# Mutating a minibinder against a Pseudomonadota antibiotic biosynthesis monooxygenase

The binder covered a patch of this monooxygenase made up of the end of a helix, the loop leaving it and the start of the next strand, with charged side chains around the rim. It was a 71-residue minibinder that reached the patch with two helices and an N-terminal loop.

Target sequence: MIHVIAIITAKPGKRAEILKNFKDNVPAVHAEKGCIEYGATVDVEGGPFAKFGPDTFVVVEKWETMEDLKAHGASEHMKAYGAKNKDLVANRAVHVLSPA

Starting binder: NEEEEVEGETEEERFARKLALFNKLAAKLFVQYAERYREFRSDPNGDVREFREHVRIIPRKMRNIHRAIFQ

Predicted structure:
């Protein structure tokens, strides 16, 4: 079991466009061998919680194996998705995690 | 990546395209199930709990794919 937290910060005003590209790619990712969870999240509105901010979203993922995660990163649909976002992303911080 | 809007498409053409995409991706899930089953049955030390865990998510993945294509 591999967990991933990918913190994606868009250039100003570009988060919605990246999220659209993300949503269009979701079916292909869920069809991948070893994909358990894959989805984009944003800050909840309101509340006393720390926030990532209006330009950031977080991809929360689970994969059966490291090999499956590597195949995901090498897939044609992820290459195409990355190309669409090439000039939209300001920063990526990807954390690959094991269960404690 | 076949989720992209197609300009000039009729409603019937859009539904047919989305259905074709769904069928293509659903077939990958059926292949994954069949591969897991074959591996389980061919392993003399096969663990039914491990097999069940690997395939338990397939209905949820099918539902997620359907929602992402048709919503």
């Amino acid at each position: 079991m591999i967990h991933v937290i990918a913190i994606i910060t868009a250039k100003p005003g570009k988060r919605a466009e990246i999220l659209k590209n993300f949503k269009d790619n979701v079916p292909a990712v869920h069809a991948e061998k070893g994909c358990i969870e894959y989805g984009a999240t944003v800050d909840v509105e309101g509340g006393p919680f720390a926030k990532f901010g209006p330009d950031t979203f977080v991809v929360v993922e689970k994969w059966e194996t490291m090999e499956d995660l590597k195949a995901h990163g090498a897939s044609e649909h992820m290459k195409a998705y990355g190309a669409k976002n090439k000039d939209l992303v300001a920063n990526r911080a990807v954390h690959v995690l094991s269960p404690a | 990546n076949e989720e992209e809007e197609v300009e000039g498409e009729t409603e019937e053409e859009r539904f047919a395209r989305k259905l074709a995409l769904f069928n293509k991706l659903a077939a990958k899930l059926f292949v994954q199930y069949a591969e897991r089953y074959r591996e389980f049955r061919s392993d003399p030390n096969g663990d039914v709990r491990e097999f069940r865990e690997h395939v338990r998510i397939i209905p949820r993945k099918m539902r997620n794919i359907h929602r992402a294509i048709f919503q």

Target Pro27, His30 and Ala31 formed the center of the site. Below, target residues are always labeled as such, and all others belong to the binder. Each mutant was made from the incumbent, the best design up to that point. All structures and effects on binding were computed, not measured.

## Mutant 1: p.Glu3Lys/p.Ile65Asp/p.Ala68Leu

Glu3, in the N-terminal loop, lay against target Asp24 and Pro27. On helix 2, Ile65 covered target Pro27, His30 and Ala31, and Ala68 touched the same proline. Bearing these substitutions, the binder was predicted to bind far less strongly, and it could not be placed reliably. Burying a carboxylate at position 65 was a plausible cause, although the mutations were not separated.

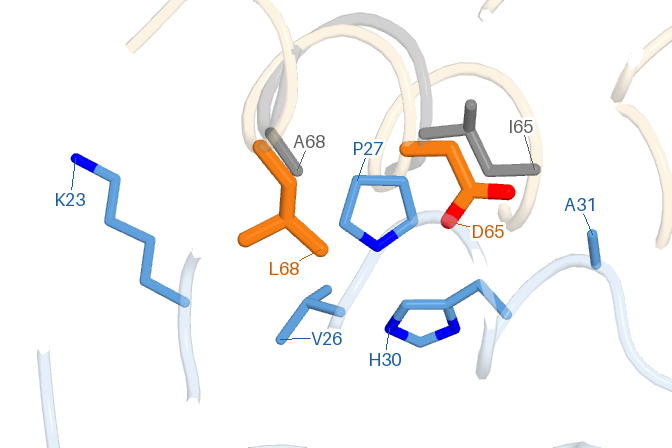
Mutations p.Ile65Asp/p.Ala68Leu laid onto the earlier pose, with old side chains gray, new ones orange and target Lys23, Val26, Pro27, His30 and Ala31 blue. Dashes in these pictures mark polar contacts in a single prediction; only those that persist from model to model count as bonds in the text.

## Mutant 2: p.Pro59Ile

Pro59 sat in helix 2 without any persistent target contact. The p.Pro59Ile variant was a stronger predicted binder than the incumbent and replaced it. Ile59 made no lasting contact either. Proline disrupts helical hydrogen bonding, so removing it may have steadied the helix that presented Arg60 and Lys61.

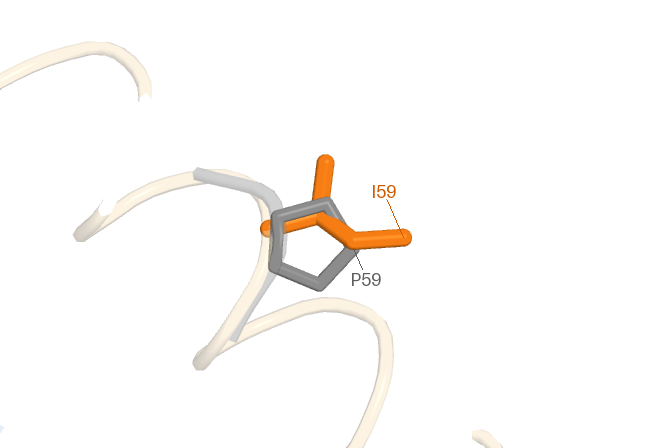
The site of p.Pro59Ile, with no target residue near enough to draw.

## Mutant 3: p.Glu3Leu/p.Glu39Ala

Glu3 rested against target Asp24, bringing two negative charges together, while Glu39 on helix 1 had no regular partner on the target. Relative to the incumbent, the pair seemed to favor complex formation in the model, and both mutations were kept.

Leu3 packed against target Asp24 and Pro27, and Asn1 gained packing and a hydrogen bond to the backbone of target Asp24. Trading repulsion for nonpolar contact was a likely explanation, but Ala39, a good helix former, may also have contributed.

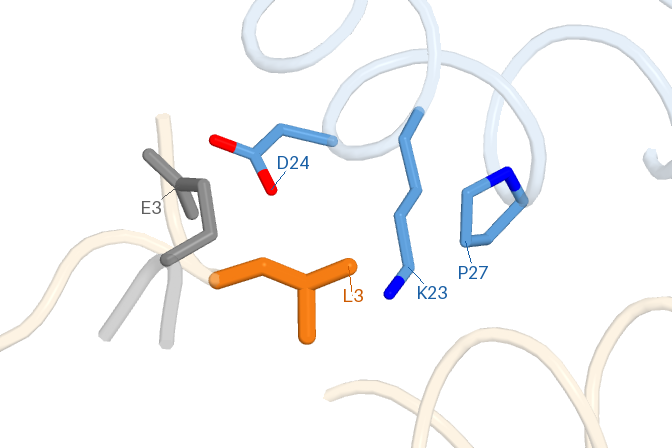
Mutation p.Glu3Leu beside target Lys23, Asp24 and Pro27, with the old binder laid onto the new pose.

## Mutant 4: p.His54Tyr

His54, on helix 2, only grazed target Glu64 in the incumbent. The computed verdict on p.His54Tyr was neutral for binding, so it was not adopted. Tyr54 found no steady partner, while Lys61 gained packing against target Cys35. The histidine's contact was apparently dispensable.

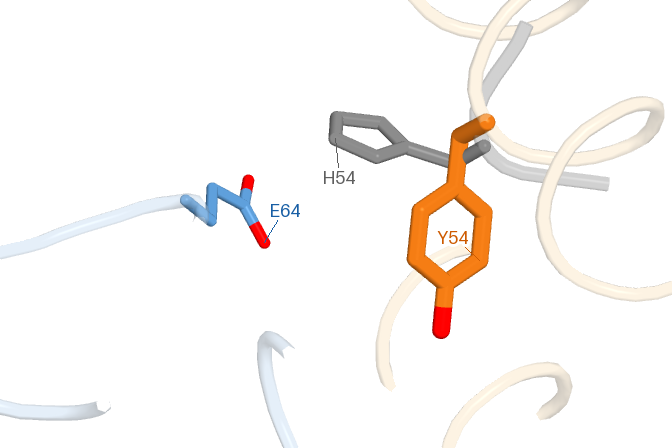
Mutation p.His54Tyr near target Glu64.

## Mutant 5: p.Leu29Phe/p.Asn64His/p.Ile69Val

Leu29 on helix 1 touched target Ala31, while Asn64 and Ile69 on helix 2 met target His30 and Pro27, respectively. For the binder carrying all three mutations, predicted association was heavily disfavored relative to the incumbent. No trustworthy pose emerged. The two rings may have crowded the central patch while valine left it less well covered, but the blame could not be assigned.

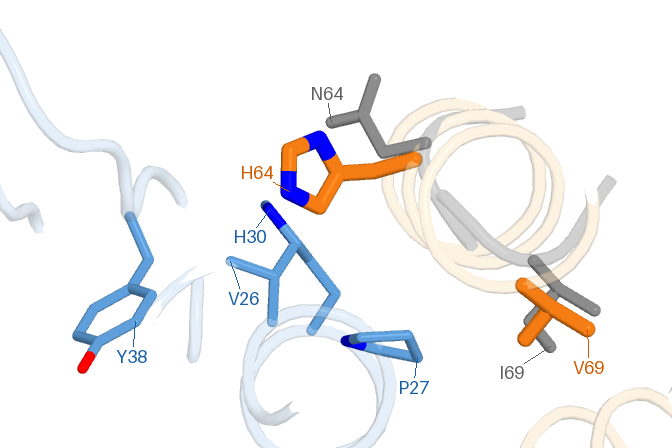
Mutations p.Asn64His/p.Ile69Val laid onto the earlier pose, with target Val26, Pro27, His30 and Tyr38.

## Mutant 6: p.Arg36Tyr/p.Arg60Val/p.Ile65Trp

Arg36 on helix 1 formed a salt bridge with target Glu64, Arg60 hydrogen-bonded to the backbone of target Ile36, and Ile65 occupied the central patch. For predicted binding, this combination was severely detrimental, leaving the binder's placement uncertain. Tyrosine cannot supply the positive charge, valine has no side-chain donor, and tryptophan was probably too bulky, so any of the three could have mattered.

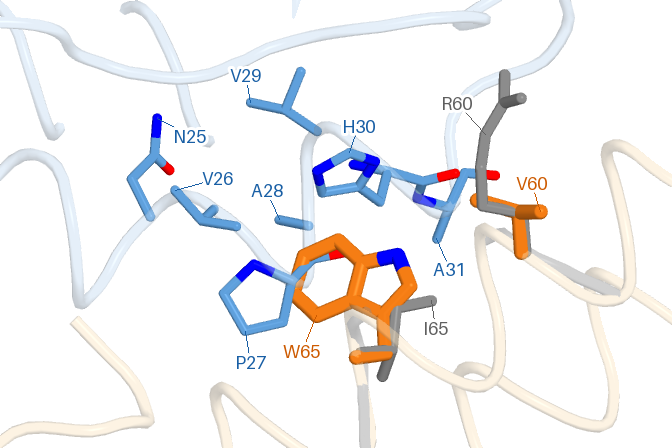
Mutations p.Arg60Val/p.Ile65Trp laid onto the earlier pose, with target Asn25 through Ala31.

## Mutant 7: p.Lys28Ile/p.Arg36Lys/p.Asn64Leu

Lys28 on helix 1 leaned on target Ala31, Arg36 paired with target Glu64, and Asn64 touched target His30. With these substitutions, the binder was expected to bind less strongly, and the incumbent stayed.

All three replacements kept those contacts. His54 gained a hydrogen bond to target Glu64, and Leu25 lost its packing against target Ala28. These small shifts did not explain the decline.

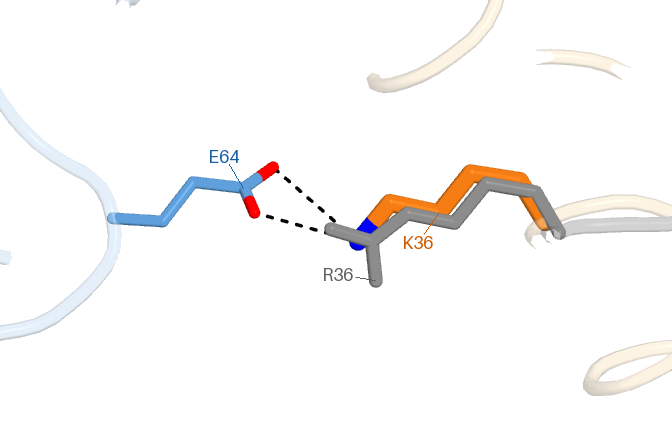
Mutation p.Arg36Lys with target Glu64.

## Mutant 8: p.Leu25Met/p.Gln32Asn/p.His54Tyr

On helix 1, Leu25 spanned target Pro27, Ala28 and Ala31, and Gln32 hydrogen-bonded to the backbone of target Ala31. His54 brushed target Glu64. This variant was essentially no different from the incumbent in modelled binding and was set aside.

Met25 retained target Pro27 and Ala31, while Asn32 kept the hydrogen bond and touched target Lys33. Gains elsewhere, including Ala68 against target Val26 and a hydrogen bond from the Gln71 backbone to target Lys23, may have offset Ile65 losing target Ala31.

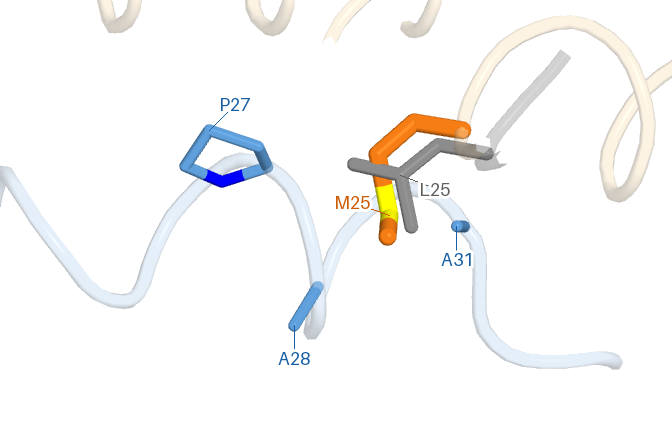
Mutation p.Leu25Met with target Pro27, Ala28 and Ala31.

## Mutant 9: p.Asn64Thr

Asn64 lay against target His30. Relative to the incumbent, p.Asn64Thr seemed to leave predicted complex formation unaffected, and it was not retained. Thr64 met the same histidine, suggesting that either small polar side chain could serve.

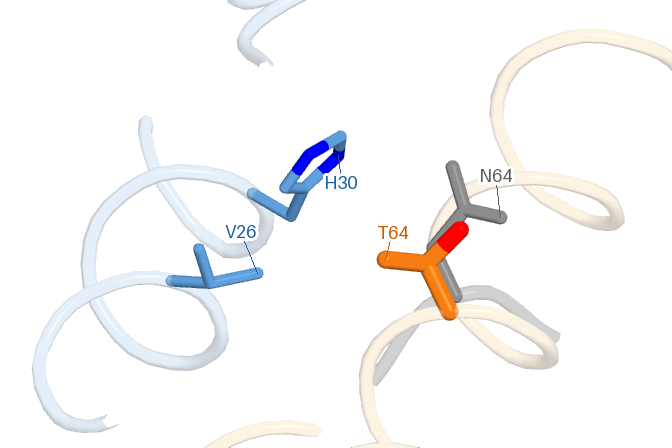
Mutation p.Asn64Thr with target Val26 and His30.

## Mutant 10: p.Ala26Met/p.Asn64Thr

Ala26 on helix 1 had no consistent target contact, and Asn64 touched target His30. The predicted verdict on the pair was neutral, leaving the incumbent in place. Met26 stayed off the target and Thr64 kept the histidine contact, which probably explained the indifference. Lys61 picked up packing with target Cys35 as Leu25 lost target Ala28.

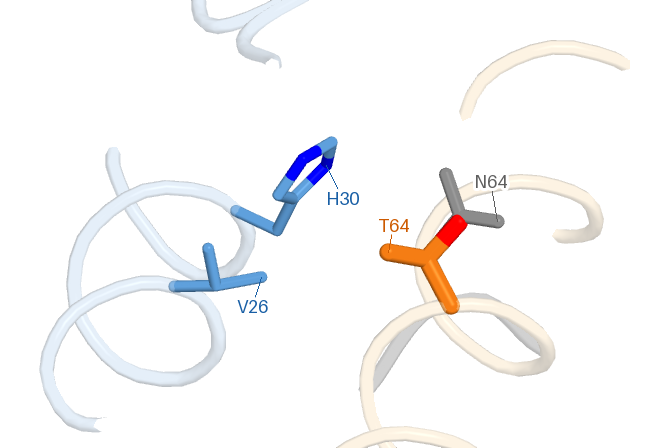
The p.Asn64Thr site of this double mutant, beside target Val26 and His30.

## Mutant 11: p.Asn1Ser/p.Lys61Arg

Asn1 touched target Asp24 and hydrogen-bonded to its backbone. Lys61, on helix 2, donated hydrogen bonds to the backbone of target His30, Glu32 and Cys35. For the binder carrying both mutations, computed association was disfavored relative to the incumbent.

Ser1 and Arg61 preserved those interactions, and arginine added packing against target His30 and Cys35, so no lost contact accounted for the result. A compact ammonium group may have suited the carbonyls at the end of the target helix better than a broad, flat guanidinium.

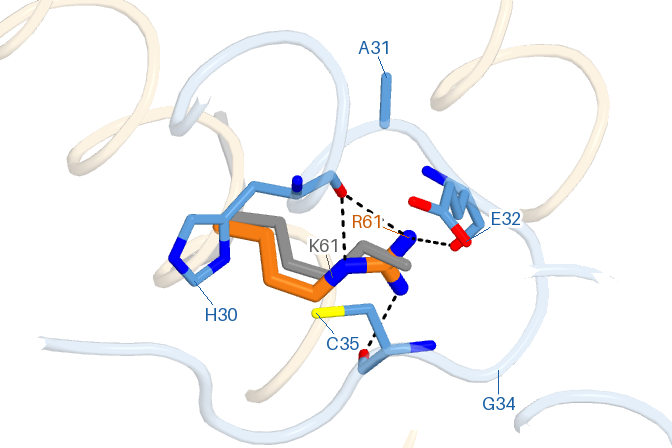
Mutation p.Lys61Arg with target His30, Ala31, Glu32, Gly34 and Cys35.

## Mutant 12: p.Glu5Ser

Glu5 lay in the N-terminal loop without engaging the target. For predicted binding, p.Glu5Ser was neutral, and it was dropped. Ser5 likewise made no stable contact, although Lys61 gained packing with target Cys35. This charge was presumably too far from the target to matter.

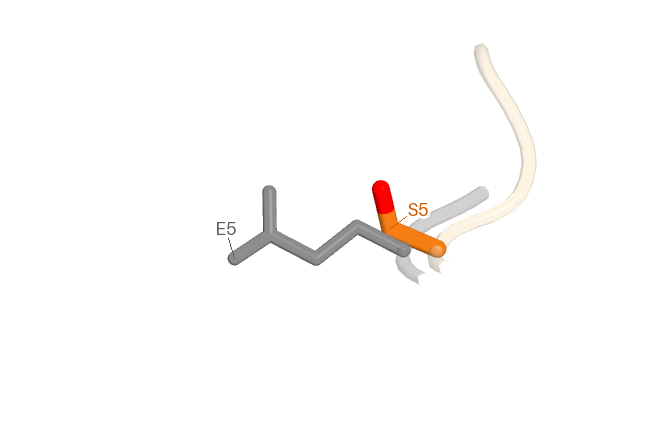
The site of p.Glu5Ser, with no target residue within drawing range.

## Mutant 13: p.Glu53Gln

Glu53 on helix 2 had no lasting contact with the target. Bearing p.Glu53Gln, the binder was predicted to bind with about unchanged strength, so the incumbent stood. Gln53 also remained uninvolved, consistent with a similarly sized swap outside the interface.

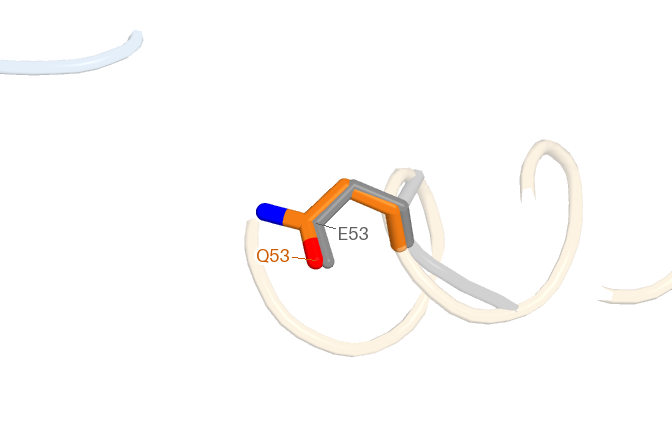
The site of p.Glu53Gln, with no target residue close enough to show.

## Mutant 14: p.Lys61Arg

Lys61 held the backbone of target His30, Glu32 and Cys35. The p.Lys61Arg variant was a weaker predicted binder than the incumbent. Arg61 again kept those hydrogen bonds and added packing with target His30 and Cys35. Arginine alone was thus enough to cause a decline, perhaps through poorer geometry, and could have accounted for mutant 11.

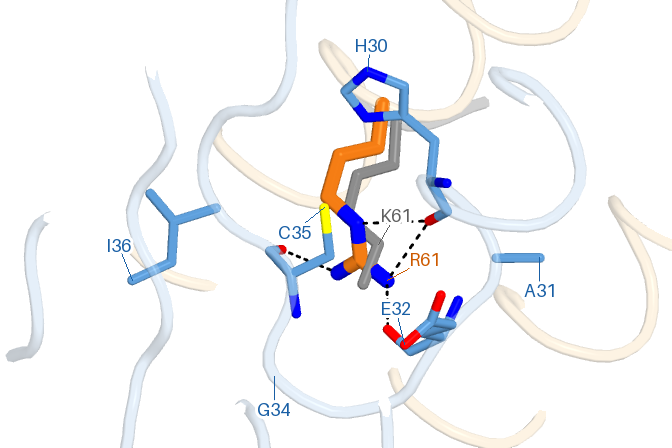
Mutation p.Lys61Arg with target His30, Ala31, Glu32, Gly34, Cys35 and Ile36.

## Mutant 15: p.Ala26Met/p.His54Tyr/p.Asn64Thr

Ala26 had no steady target partner, His54 skimmed target Glu64, and Asn64 rested on target His30. The computed verdict on the trio was stabilizing for binding, and it became the incumbent.

Thr64 kept target His30, while Met26 and Tyr54 made no persistent contact. Lys61 gained packing with target Cys35, Leu25 lost target Ala28, and Lys28 lost target Ala31. The contacts did not explain the gain. Since the components had been neutral in mutants 4, 9 and 10, small effects may have added up.

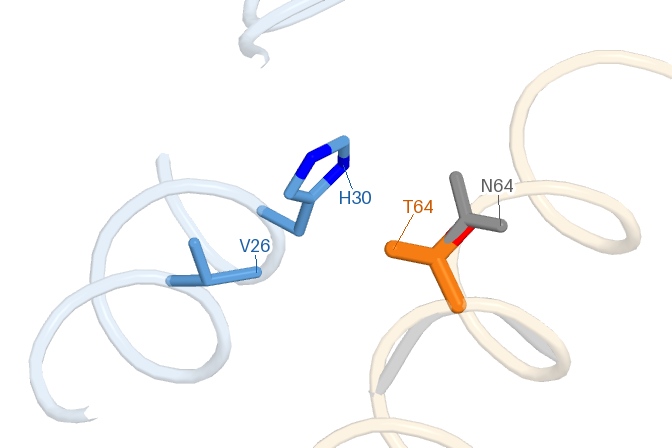
The p.Asn64Thr site of this triple mutant, beside target Val26 and His30.

## Mutant 16: p.Lys61Ile

Lys61 now packed against target His30 and Cys35 as well as bonding to the target backbone. For predicted binding, p.Lys61Ile was highly detrimental, and no dependable pose was found. Isoleucine is shorter, uncharged and unable to donate side-chain hydrogen bonds, so the mutation probably removed a polar anchor.

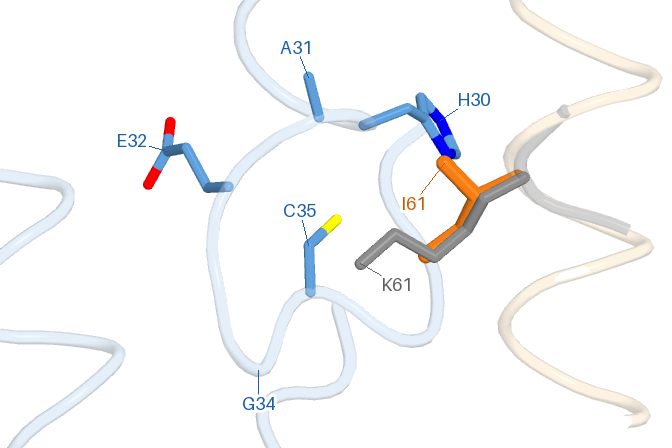
Mutation p.Lys61Ile laid onto the earlier pose, with target His30, Ala31, Glu32, Gly34 and Cys35.

## Mutant 17: p.Lys61Arg/p.Thr64Asn

Lys61 gripped the backbone of target His30, Glu32 and Cys35, and Thr64 touched target His30. Relative to the incumbent, the pair seemed to disfavor modelled complex formation and was rejected.

Both replacements kept their contacts, while Ala68 gained target Val26 and Gln32 lost target Lys33. The result matched the earlier arginine mutants, though the reversion at position 64 may have contributed.

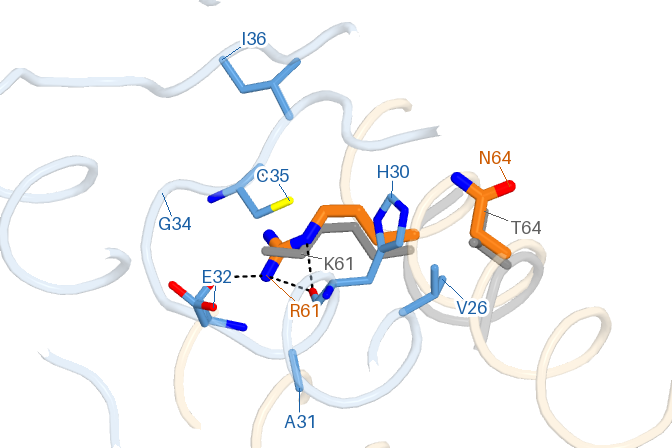
Mutations p.Lys61Arg/p.Thr64Asn with target residues including Val26, His30, Glu32 and Cys35.

## What this target wants from a binder

The best design was mutant 15, which carried p.Glu3Leu/p.Ala26Met/p.Glu39Ala/p.His54Tyr/p.Pro59Ile/p.Asn64Thr. It had a confidently modelled interface and was predicted to bind far better than the start.

Final binder: NELEEVEGETEEERFARKLALFNKLMAKLFVQYAERYRAFRSDPNGDVREFREYVRIIIRKMRTIHRAIFQ

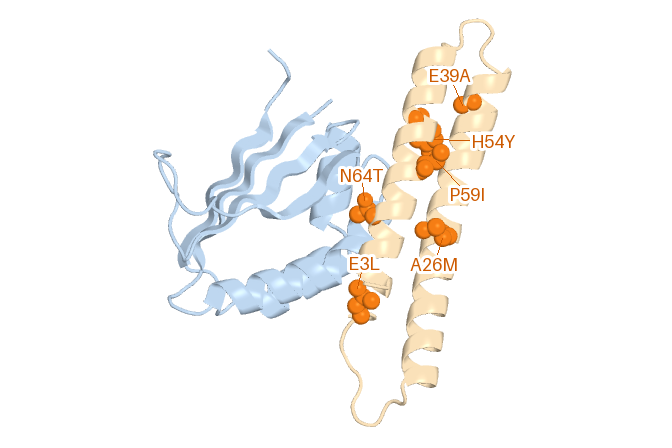
The whole final complex, with the target pale blue, the binder pale orange and side chains that differ from the start as orange spheres.

The clearest predicted preference was for lysine at position 61, bonding to the backbone of target His30, Glu32 and Cys35. Beside it, the favored designs covered target Pro27, His30 and Ala31 with the aliphatic side chains of Leu25, Leu29, Ile65, Ala68 and Ile69, plus a small polar residue at position 64. Around that center, Gln32 and Arg60 bonded to the backbone of target Ala31 and Ile36, and Ile57 packed against target Ile36. Arg36 and Glu4 formed salt bridges with target Glu64 and Lys84, respectively. Most of these positions were never varied alone.

The predictions also favored a proline-free helix 2 and, as part of a double mutation, leucine over glutamate beside target Asp24. They disfavored arginine and especially isoleucine at position 61, along with combinations that put a carboxylate or bulky rings on the central patch. Every predicted gain left Lys61 and the aliphatic cluster unmutated.